# A nanobody against bacterial ClpS, variant by variant

A lone tryptophan, the only one in the bacterial Clp protease adapter protein ClpS, lies in the largely helical patch that this nanobody is designed to cover.

Target: MSQNDQQGDVATQKKSKTKAQKPRLFKVIFHNDDYTTMEFVVRALEVIFNKSPAEATQIMLRIHKRGQGVAGVYSREVAETKVHQTKEWARQEGHPLMVTMEPE

Starting nanobody: QVQLQESGGGLVQAGGSLRLSCVASGRSYRLIDVVWFRQAPGKERKFVAAINRRGSGYAESVKGRFTISRDNAKNTVHLQMNSLKPEDTAVYYCHSDDEEVQKTYWGKGTQVTVSS

Residues are numbered sequentially along each chain, not by an antibody scheme. All structures and outcomes here are computed predictions, and none has been checked by experiment.

The target's tryptophan, Trp89, rests against the nanobody's framework Phe47. CDR2 and CDR1 approach the target's loop residue Asn50, while CDR3 lies along the target helix bearing Glu77, Val78, Thr81 and Lys82. Every replacement is made in the nanobody, and each variant is compared with the parent sequence, the best design up to that point.

## Variant 1

The first variant is p.Ala50Leu/p.His95Asn/p.Thr104Asn. Ala50 in CDR2 grazes target Val47. In CDR3, His95 lies against target Thr81 and hydrogen-bonds to Gln85, while Thr104 hydrogen-bonds to target Glu77 and nestles against Val78 and Thr81. By the model, this variant is much less likely to bind. No reliable placement emerges, and the three replacements cannot be judged separately.

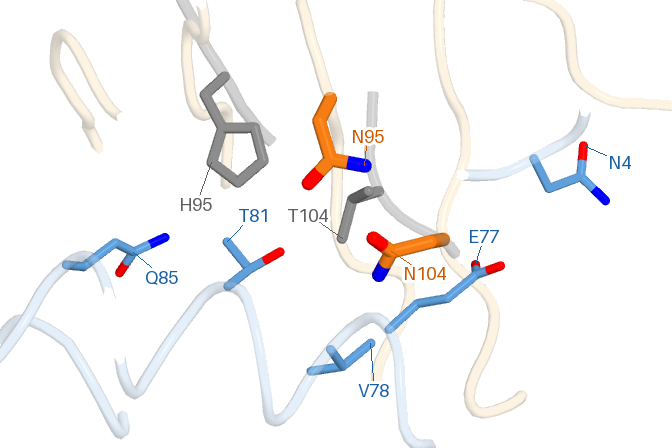
The p.His95Asn/p.Thr104Asn replacements, old side chains in gray and new in orange, with target Glu77, Val78, Thr81 and Gln85 in blue. Each close-up shows one of several predicted models, with close polar atoms joined by dashes; a bond that most other predictions lack is treated as absent in the text.

## Variant 2

In p.Lys103Glu, a CDR3 lysine that brushes target Glu77 and Val78 has its charge reversed. Binding becomes less likely in the model, and the pose is uncertain. Repulsion from target Glu77 may contribute in this setting.

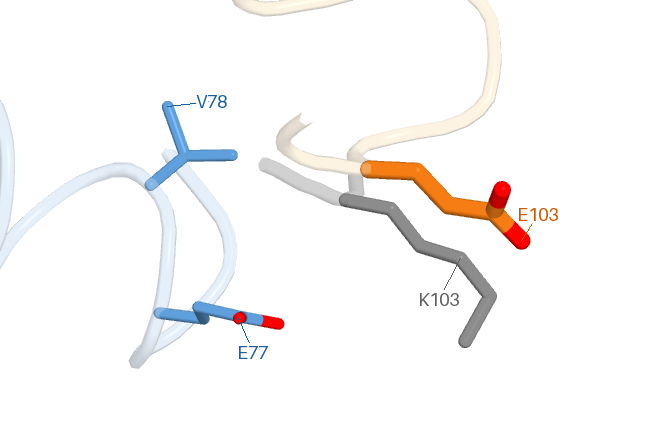
The p.Lys103Glu replacement beside target Glu77 and Val78.

## Variant 3

Next comes p.Tyr58Trp/p.Glu99Trp/p.Lys103His. Tyr58 in CDR2 skims target Trp89, and Lys103 is similarly peripheral. Glu99 in CDR3 hydrogen-bonds to target Asn50, leans on Tyr74 and forms a salt bridge with Lys82. The model finds this variant far less likely to bind and cannot place it. Losing the glutamate's charge is a plausible cause, though not an isolated one.

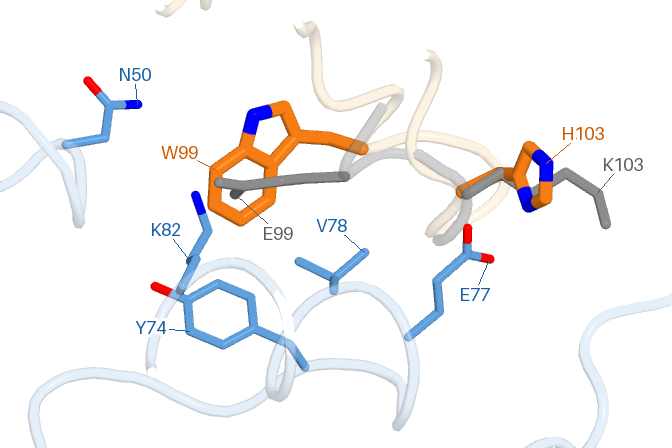
The p.Glu99Trp/p.Lys103His replacements with target Asn50, Tyr74, Glu77, Val78 and Lys82.

## Variant 4

With p.Thr104Gly, the side chain that meets target Glu77, Val78 and Thr81 is removed. The predicted chance of binding falls. Glycine keeps only the backbone hydrogen bond to target Glu77, suggesting that threonine's hydroxyl and methyl groups do useful work.

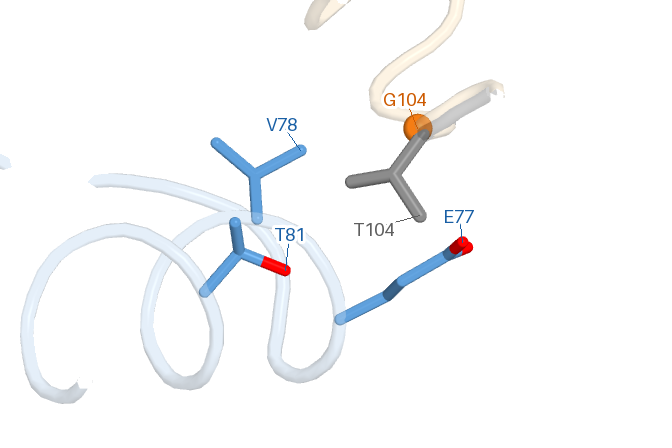
The p.Thr104Gly replacement near target Glu77, Val78 and Thr81.

## Variant 5

At the same position, p.Thr104Asp puts a carboxylate where the hydroxyl bonds to target Glu77. This variant is much less likely to bind, by the model, and has no dependable pose. Aspartate probably both loses the threonine's fit and repels the glutamate, which would explain why it costs more than glycine.

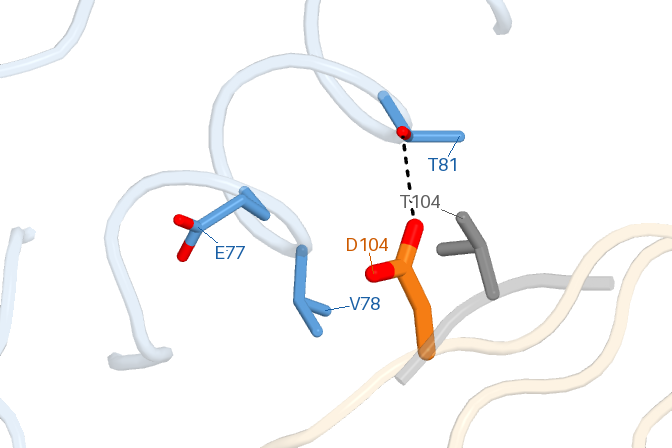
The p.Thr104Asp replacement facing target Glu77, Val78 and Thr81.

## Variant 6

The combination p.Tyr58Asn/p.Glu99Asp/p.Thr104Arg alters the light touch on target Trp89, shortens the acid paired with target Lys82 and enlarges the residue at target Glu77. Modelled binding is far less likely, with no settled pose. Charges that look complementary may still have the wrong reach, although the individual effects are unknown.

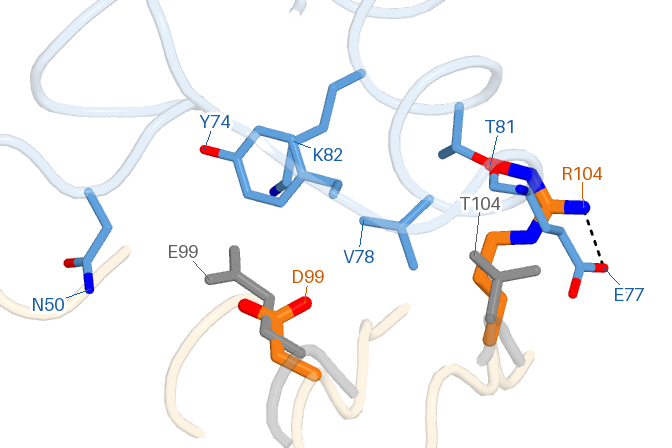
The p.Glu99Asp/p.Thr104Arg replacements with target Asn50, Tyr74, Glu77 and Lys82.

## Variant 7

In p.Asp97Ser, serine replaces a CDR3 aspartate that sits against target Val78 and forms a salt bridge with Lys82. The model rates it more likely to bind, and it becomes the parent sequence. Ser97 only grazes target Thr81, and the nanobody's Asp33 and Asn52 lose hydrogen bonds to target Asn50. These contacts do not explain the gain.

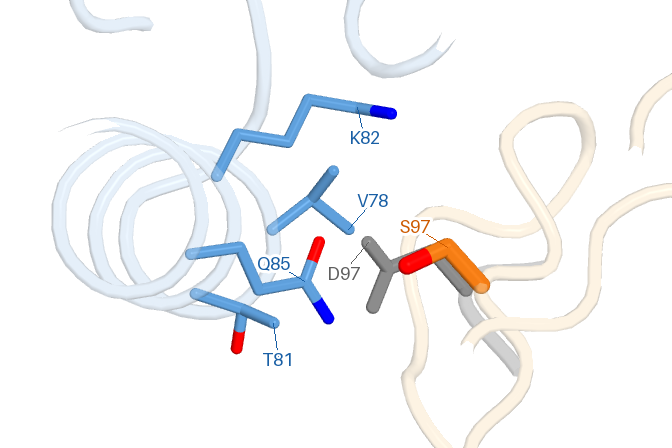
The p.Asp97Ser replacement among target Val78, Thr81, Lys82 and Gln85.

## Variant 8

CDR2 receives p.Ala50Ile/p.Arg54Glu/p.Ser56Asp. Ala50 lies lightly on target Val47 and Ile48, and Ser56 makes a backbone hydrogen bond with target Arg43. Arg54 bonds to the backbone of target Asn50 and lies along Lys51 and Ser52. The variant is much less likely to bind, according to the model. With no trustworthy pose, crowding at position 50 and loss of the arginine remain possibilities only.

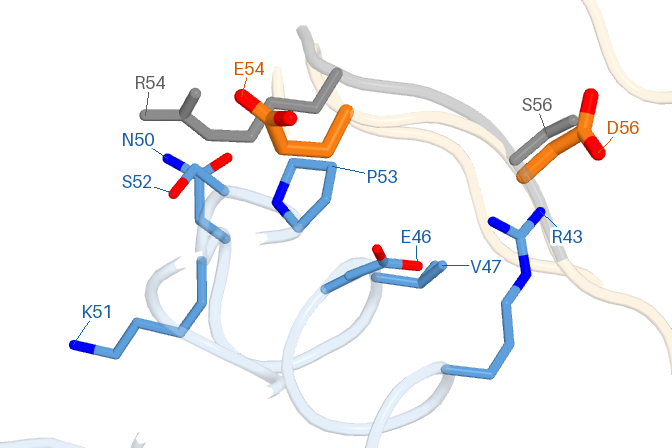
The p.Arg54Glu/p.Ser56Asp replacements near target Arg43, Asn50, Lys51 and Ser52.

## Variant 9

In p.Ala50Glu/p.Ser56Gly/p.Ala59Pro, Ala50 and Ser56 change again, along with Ala59, a CDR2 residue at the fringe of target Trp89, Gln92 and Glu93. The predicted likelihood of binding drops steeply, and no clear complex forms. A charge beside target Val47 could be costly, as could glycine and proline reshaping the loop.

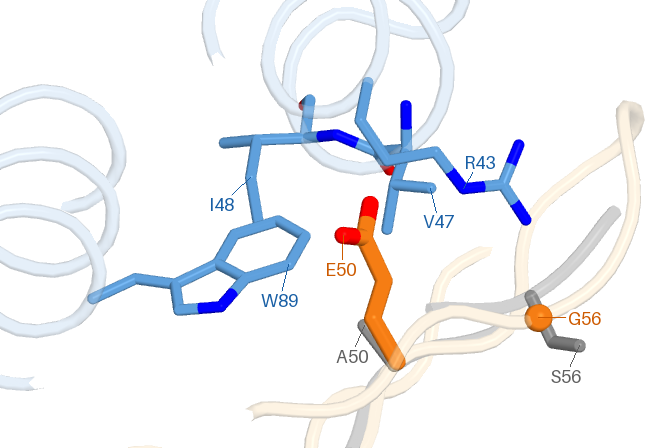
The p.Ala50Glu/p.Ser56Gly replacements, with the variant laid onto the earlier design's pose, near target Arg43, Val47, Ile48 and Trp89.

## Variant 10

With p.Arg54Leu/p.Tyr58Val/p.Ala59Gln, the arginine on the target's Asn50 loop changes together with the pair bordering target Trp89. By the model, binding is far less likely. The pose is unresolved; leucine cannot supply a side-chain hydrogen bond, but any of the three could be responsible.

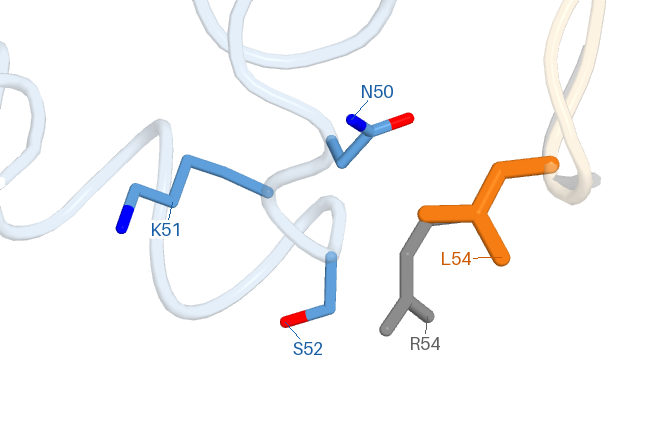
The p.Arg54Leu replacement beside target Asn50, Lys51 and Ser52.

## Variant 11

The set p.Ser28Asn/p.Ser56Thr/p.Lys103Glu involves a CDR1 serine with no lasting target contact, the serine bonded to target Arg43 and the lysine near target Glu77. The model considers it less likely to bind. Asn28 stays clear of the target, Glu103 skims target Val78, and Thr56 only brushes target Arg43 and Val47. The missing backbone bond at position 56 may account for part of the decline.

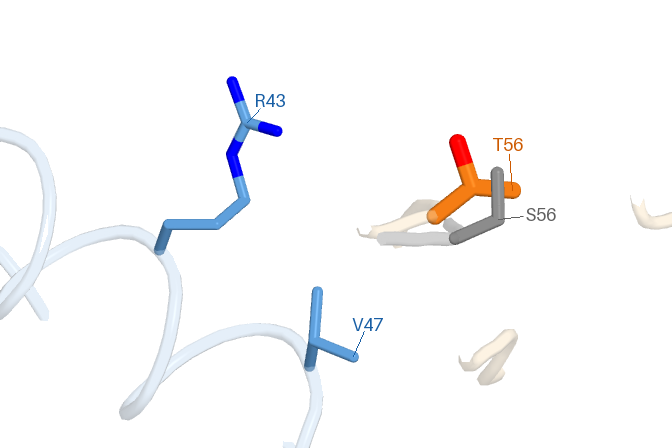
The p.Ser56Thr replacement next to target Arg43 and Val47.

## Variant 12

In p.Arg54Lys/p.Ala59Pro/p.Ser97Pro, lysine takes over at the target's Asn50 loop, and prolines replace residues that lightly touch target Trp89 and Thr81, respectively. This variant is much less likely to bind in the model, which finds no convincing placement. Proline restricts the backbone and lacks an amide hydrogen, so either loop might be distorted.

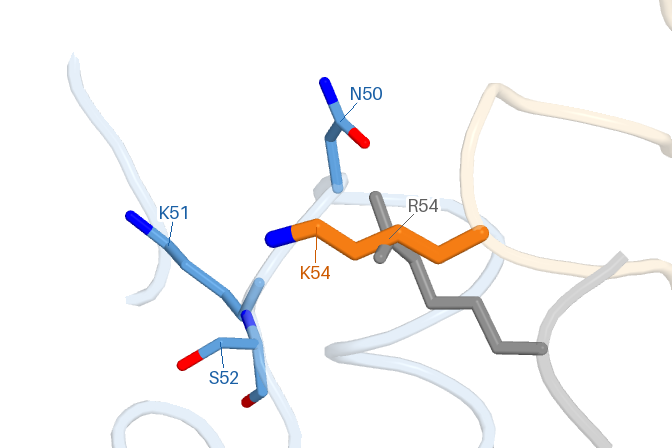
The p.Arg54Lys replacement with target Asn50, Lys51 and Ser52.

## Variant 13

The replacements p.Ala50Ser/p.Ser97Arg/p.Thr104Ile affect slight contacts with target Val47 and Thr81 and the threonine bonded to target Glu77. Computed prospects of binding fall sharply, and the pose is unreliable. Arginine may be repelled by target Lys82, and isoleucine lacks threonine's hydroxyl, but neither is tested alone.

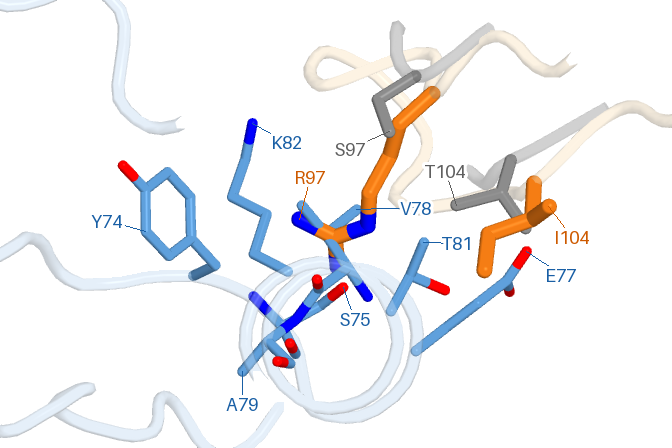
The p.Ser97Arg/p.Thr104Ile replacements, with the variant laid onto the earlier design's pose, near target Glu77, Val78, Thr81 and Lys82.

## Variant 14

The single replacement p.Asn52Ala removes a CDR2 amide that hydrogen-bonds to the backbone of target Glu46 and Val47. The model makes this variant far less likely to bind. Ala52 rests on target Val47, but the amide's bonds are gone, as is the bond from the nanobody's Arg54 to target Asn50. In this parent sequence, where Asp33 has already let go of that asparagine, too little may remain to anchor the region.

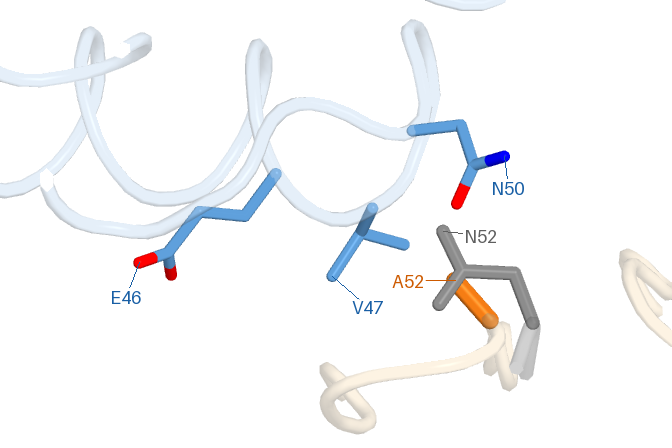
The p.Asn52Ala replacement against target Glu46, Val47 and Asn50.

## Variant 15

In p.Arg53Lys/p.Arg54Lys/p.Tyr58Leu, both CDR2 arginines keep their charge as lysines. Arg53 only grazes target Asn50, Arg54 bonds to its backbone, and Tyr58 skims target Trp89. Binding is predicted to be less likely. Lys53 makes no steady contact, Lys54 merely brushes the loop, and Leu58 lightly meets target Arg43 and Trp89. Although the nanobody's Asn52 regains its bond to target Asn50, charge alone may not substitute for arginine's shape at position 54.

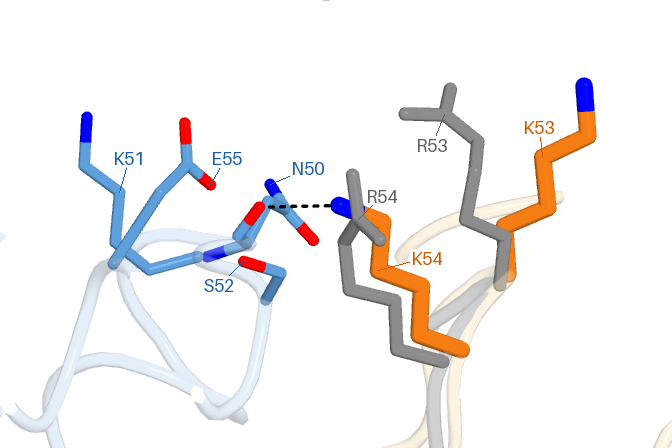
The p.Arg53Lys/p.Arg54Lys replacements near target Asn50, Lys51, Ser52 and Glu55.

## Variant 16

The variant p.Arg53Gly/p.Gly55Ala/p.Ser97Asp changes the arginine grazing target Asn50, a CDR2 glycine with no steady contact, and the serine near target Thr81. It is more likely to bind, by the model, and becomes the parent sequence. Gly53 stays close to target Asn50, Ala55 brushes target Val47, and Asp97 recovers its contacts with target Val78 and Lys82. The nanobody's Asp33, Asn52 and Glu99 all regain hydrogen bonds to target Asn50.

Because Asp97 is back, only positions 53 and 55 differ from the starting design. That pair therefore appears helpful, perhaps by letting CDR2 adopt a better shape.

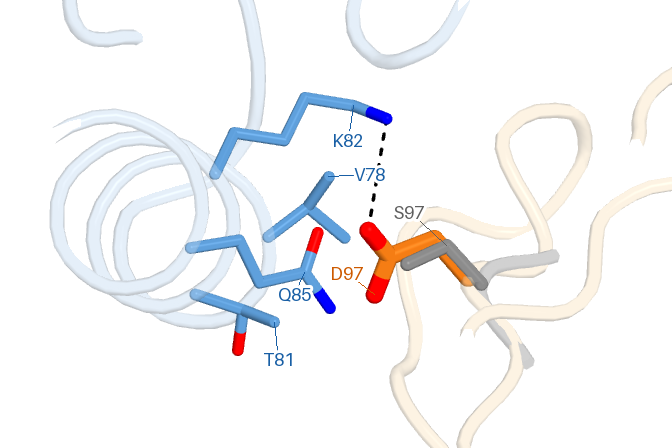
The p.Ser97Asp replacement with target Val78, Thr81, Lys82 and Gln85.

## Variant 17

In p.Asp33Asn/p.Asn52Ala/p.Lys103Glu, Asp33 of CDR1 and Asn52 both start out bonded to target Asn50. Asn52 also holds the backbone of target Glu46 and Val47, and Lys103 brushes target Glu77 and Val78. The modelled likelihood of binding rises, and all three replacements enter the parent sequence.

Asn33 both bonds to and presses against target Asn50, Ala52 fits against target Val47 and Asn50, and Glu103 skims target Val78. The nanobody's Ala50 and Ala55 settle onto target Val47 and Glu46, and framework Arg45 gains a bond to target His84. Meanwhile Arg54 leaves target Ser52, and Thr104 loses its backbone bond to target Glu77.

Both p.Asn52Ala and p.Lys103Glu were unfavorable alone in earlier backgrounds, so context evidently matters. A closer seating of CDR2 may compensate for the lost bonds, but no single replacement can take the credit.

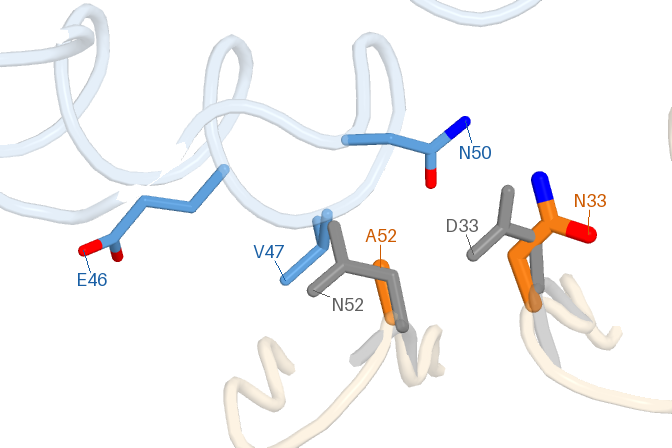
The p.Asp33Asn/p.Asn52Ala replacements, with the old binder laid onto the new pose, beside target Glu46, Val47 and Asn50.

## Variant 18

With p.Ala50Gly, the methyl group now resting on target Val47 is removed. The variant is less likely to bind, the model predicts. Gly50 makes only slight contact, framework Arg45 loses its links to target His84 and Glu88, and framework Glu44 comes near the like-charged target Glu88. The methyl group may help seat the whole nanobody.

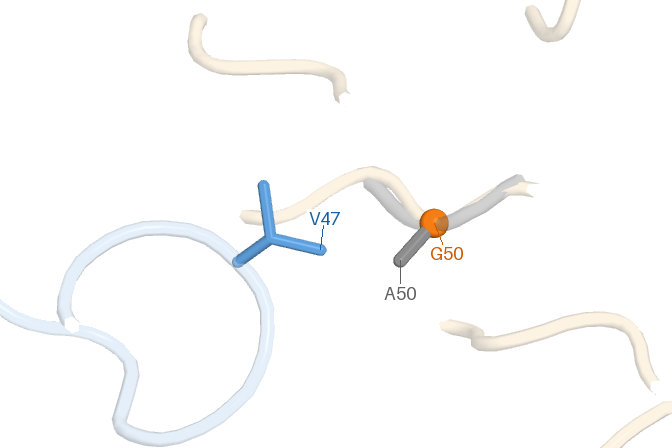
The p.Ala50Gly replacement opposite target Val47.

## What this target wants from a binder

The best design is variant 17, which carries p.Asp33Asn/p.Asn52Ala/p.Arg53Gly/p.Gly55Ala/p.Lys103Glu relative to the start. It is much more likely to bind than the starting nanobody, by the model, and its interface is predicted with confidence.

Final nanobody: QVQLQESGGGLVQAGGSLRLSCVASGRSYRLINVVWFRQAPGKERKFVAAIAGRASGYAESVKGRFTISRDNAKNTVHLQMNSLKPEDTAVYYCHSDDEEVQETYWGKGTQVTVSS

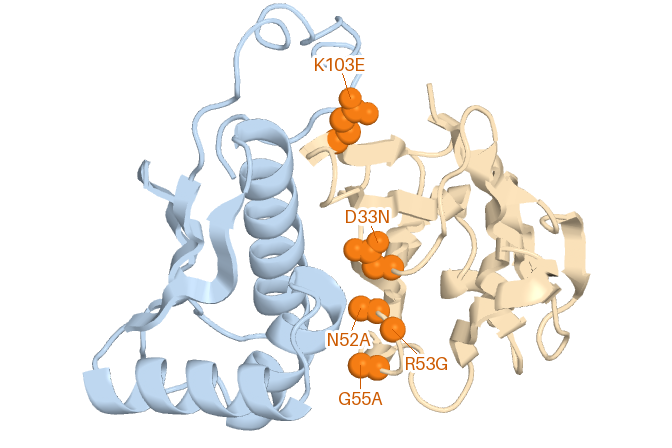
The final complex, with the target in pale blue, the nanobody in pale orange and side chains that differ from the start as orange spheres.

Around target Glu46, Val47 and Asn50, the predictions favor small nonpolar side chains at nanobody positions 50, 52 and 55, with Asn33 bonding to the target asparagine. Ala52 is favored only in the company of the other changes. Ser56 supplies a backbone bond to target Arg43, and every variant replacing it or Arg54 fares worse, though always with other replacements present.

In CDR3, the predictions favor a small hydroxyl-bearing side chain, Thr104, at target Glu77 and Val78. The acids Asp97 and Glu99 pair with target Lys82, although serine can also serve at position 97. His95 bonds to target Gln85, and Gln102, never varied, holds target Tyr74 and Ser75.

The framework, also never varied, offers aromatic Phe37 and Phe47 to target Gln85 and Trp89, and charged Arg45 and Glu44 to target Glu88 and Arg91.

The predictions argue most directly against aspartate or glycine at nanobody position 104 and glycine at position 50. More tentatively, they disfavor bulk or charge at position 50, proline at 59 or 97, and giving up Glu99.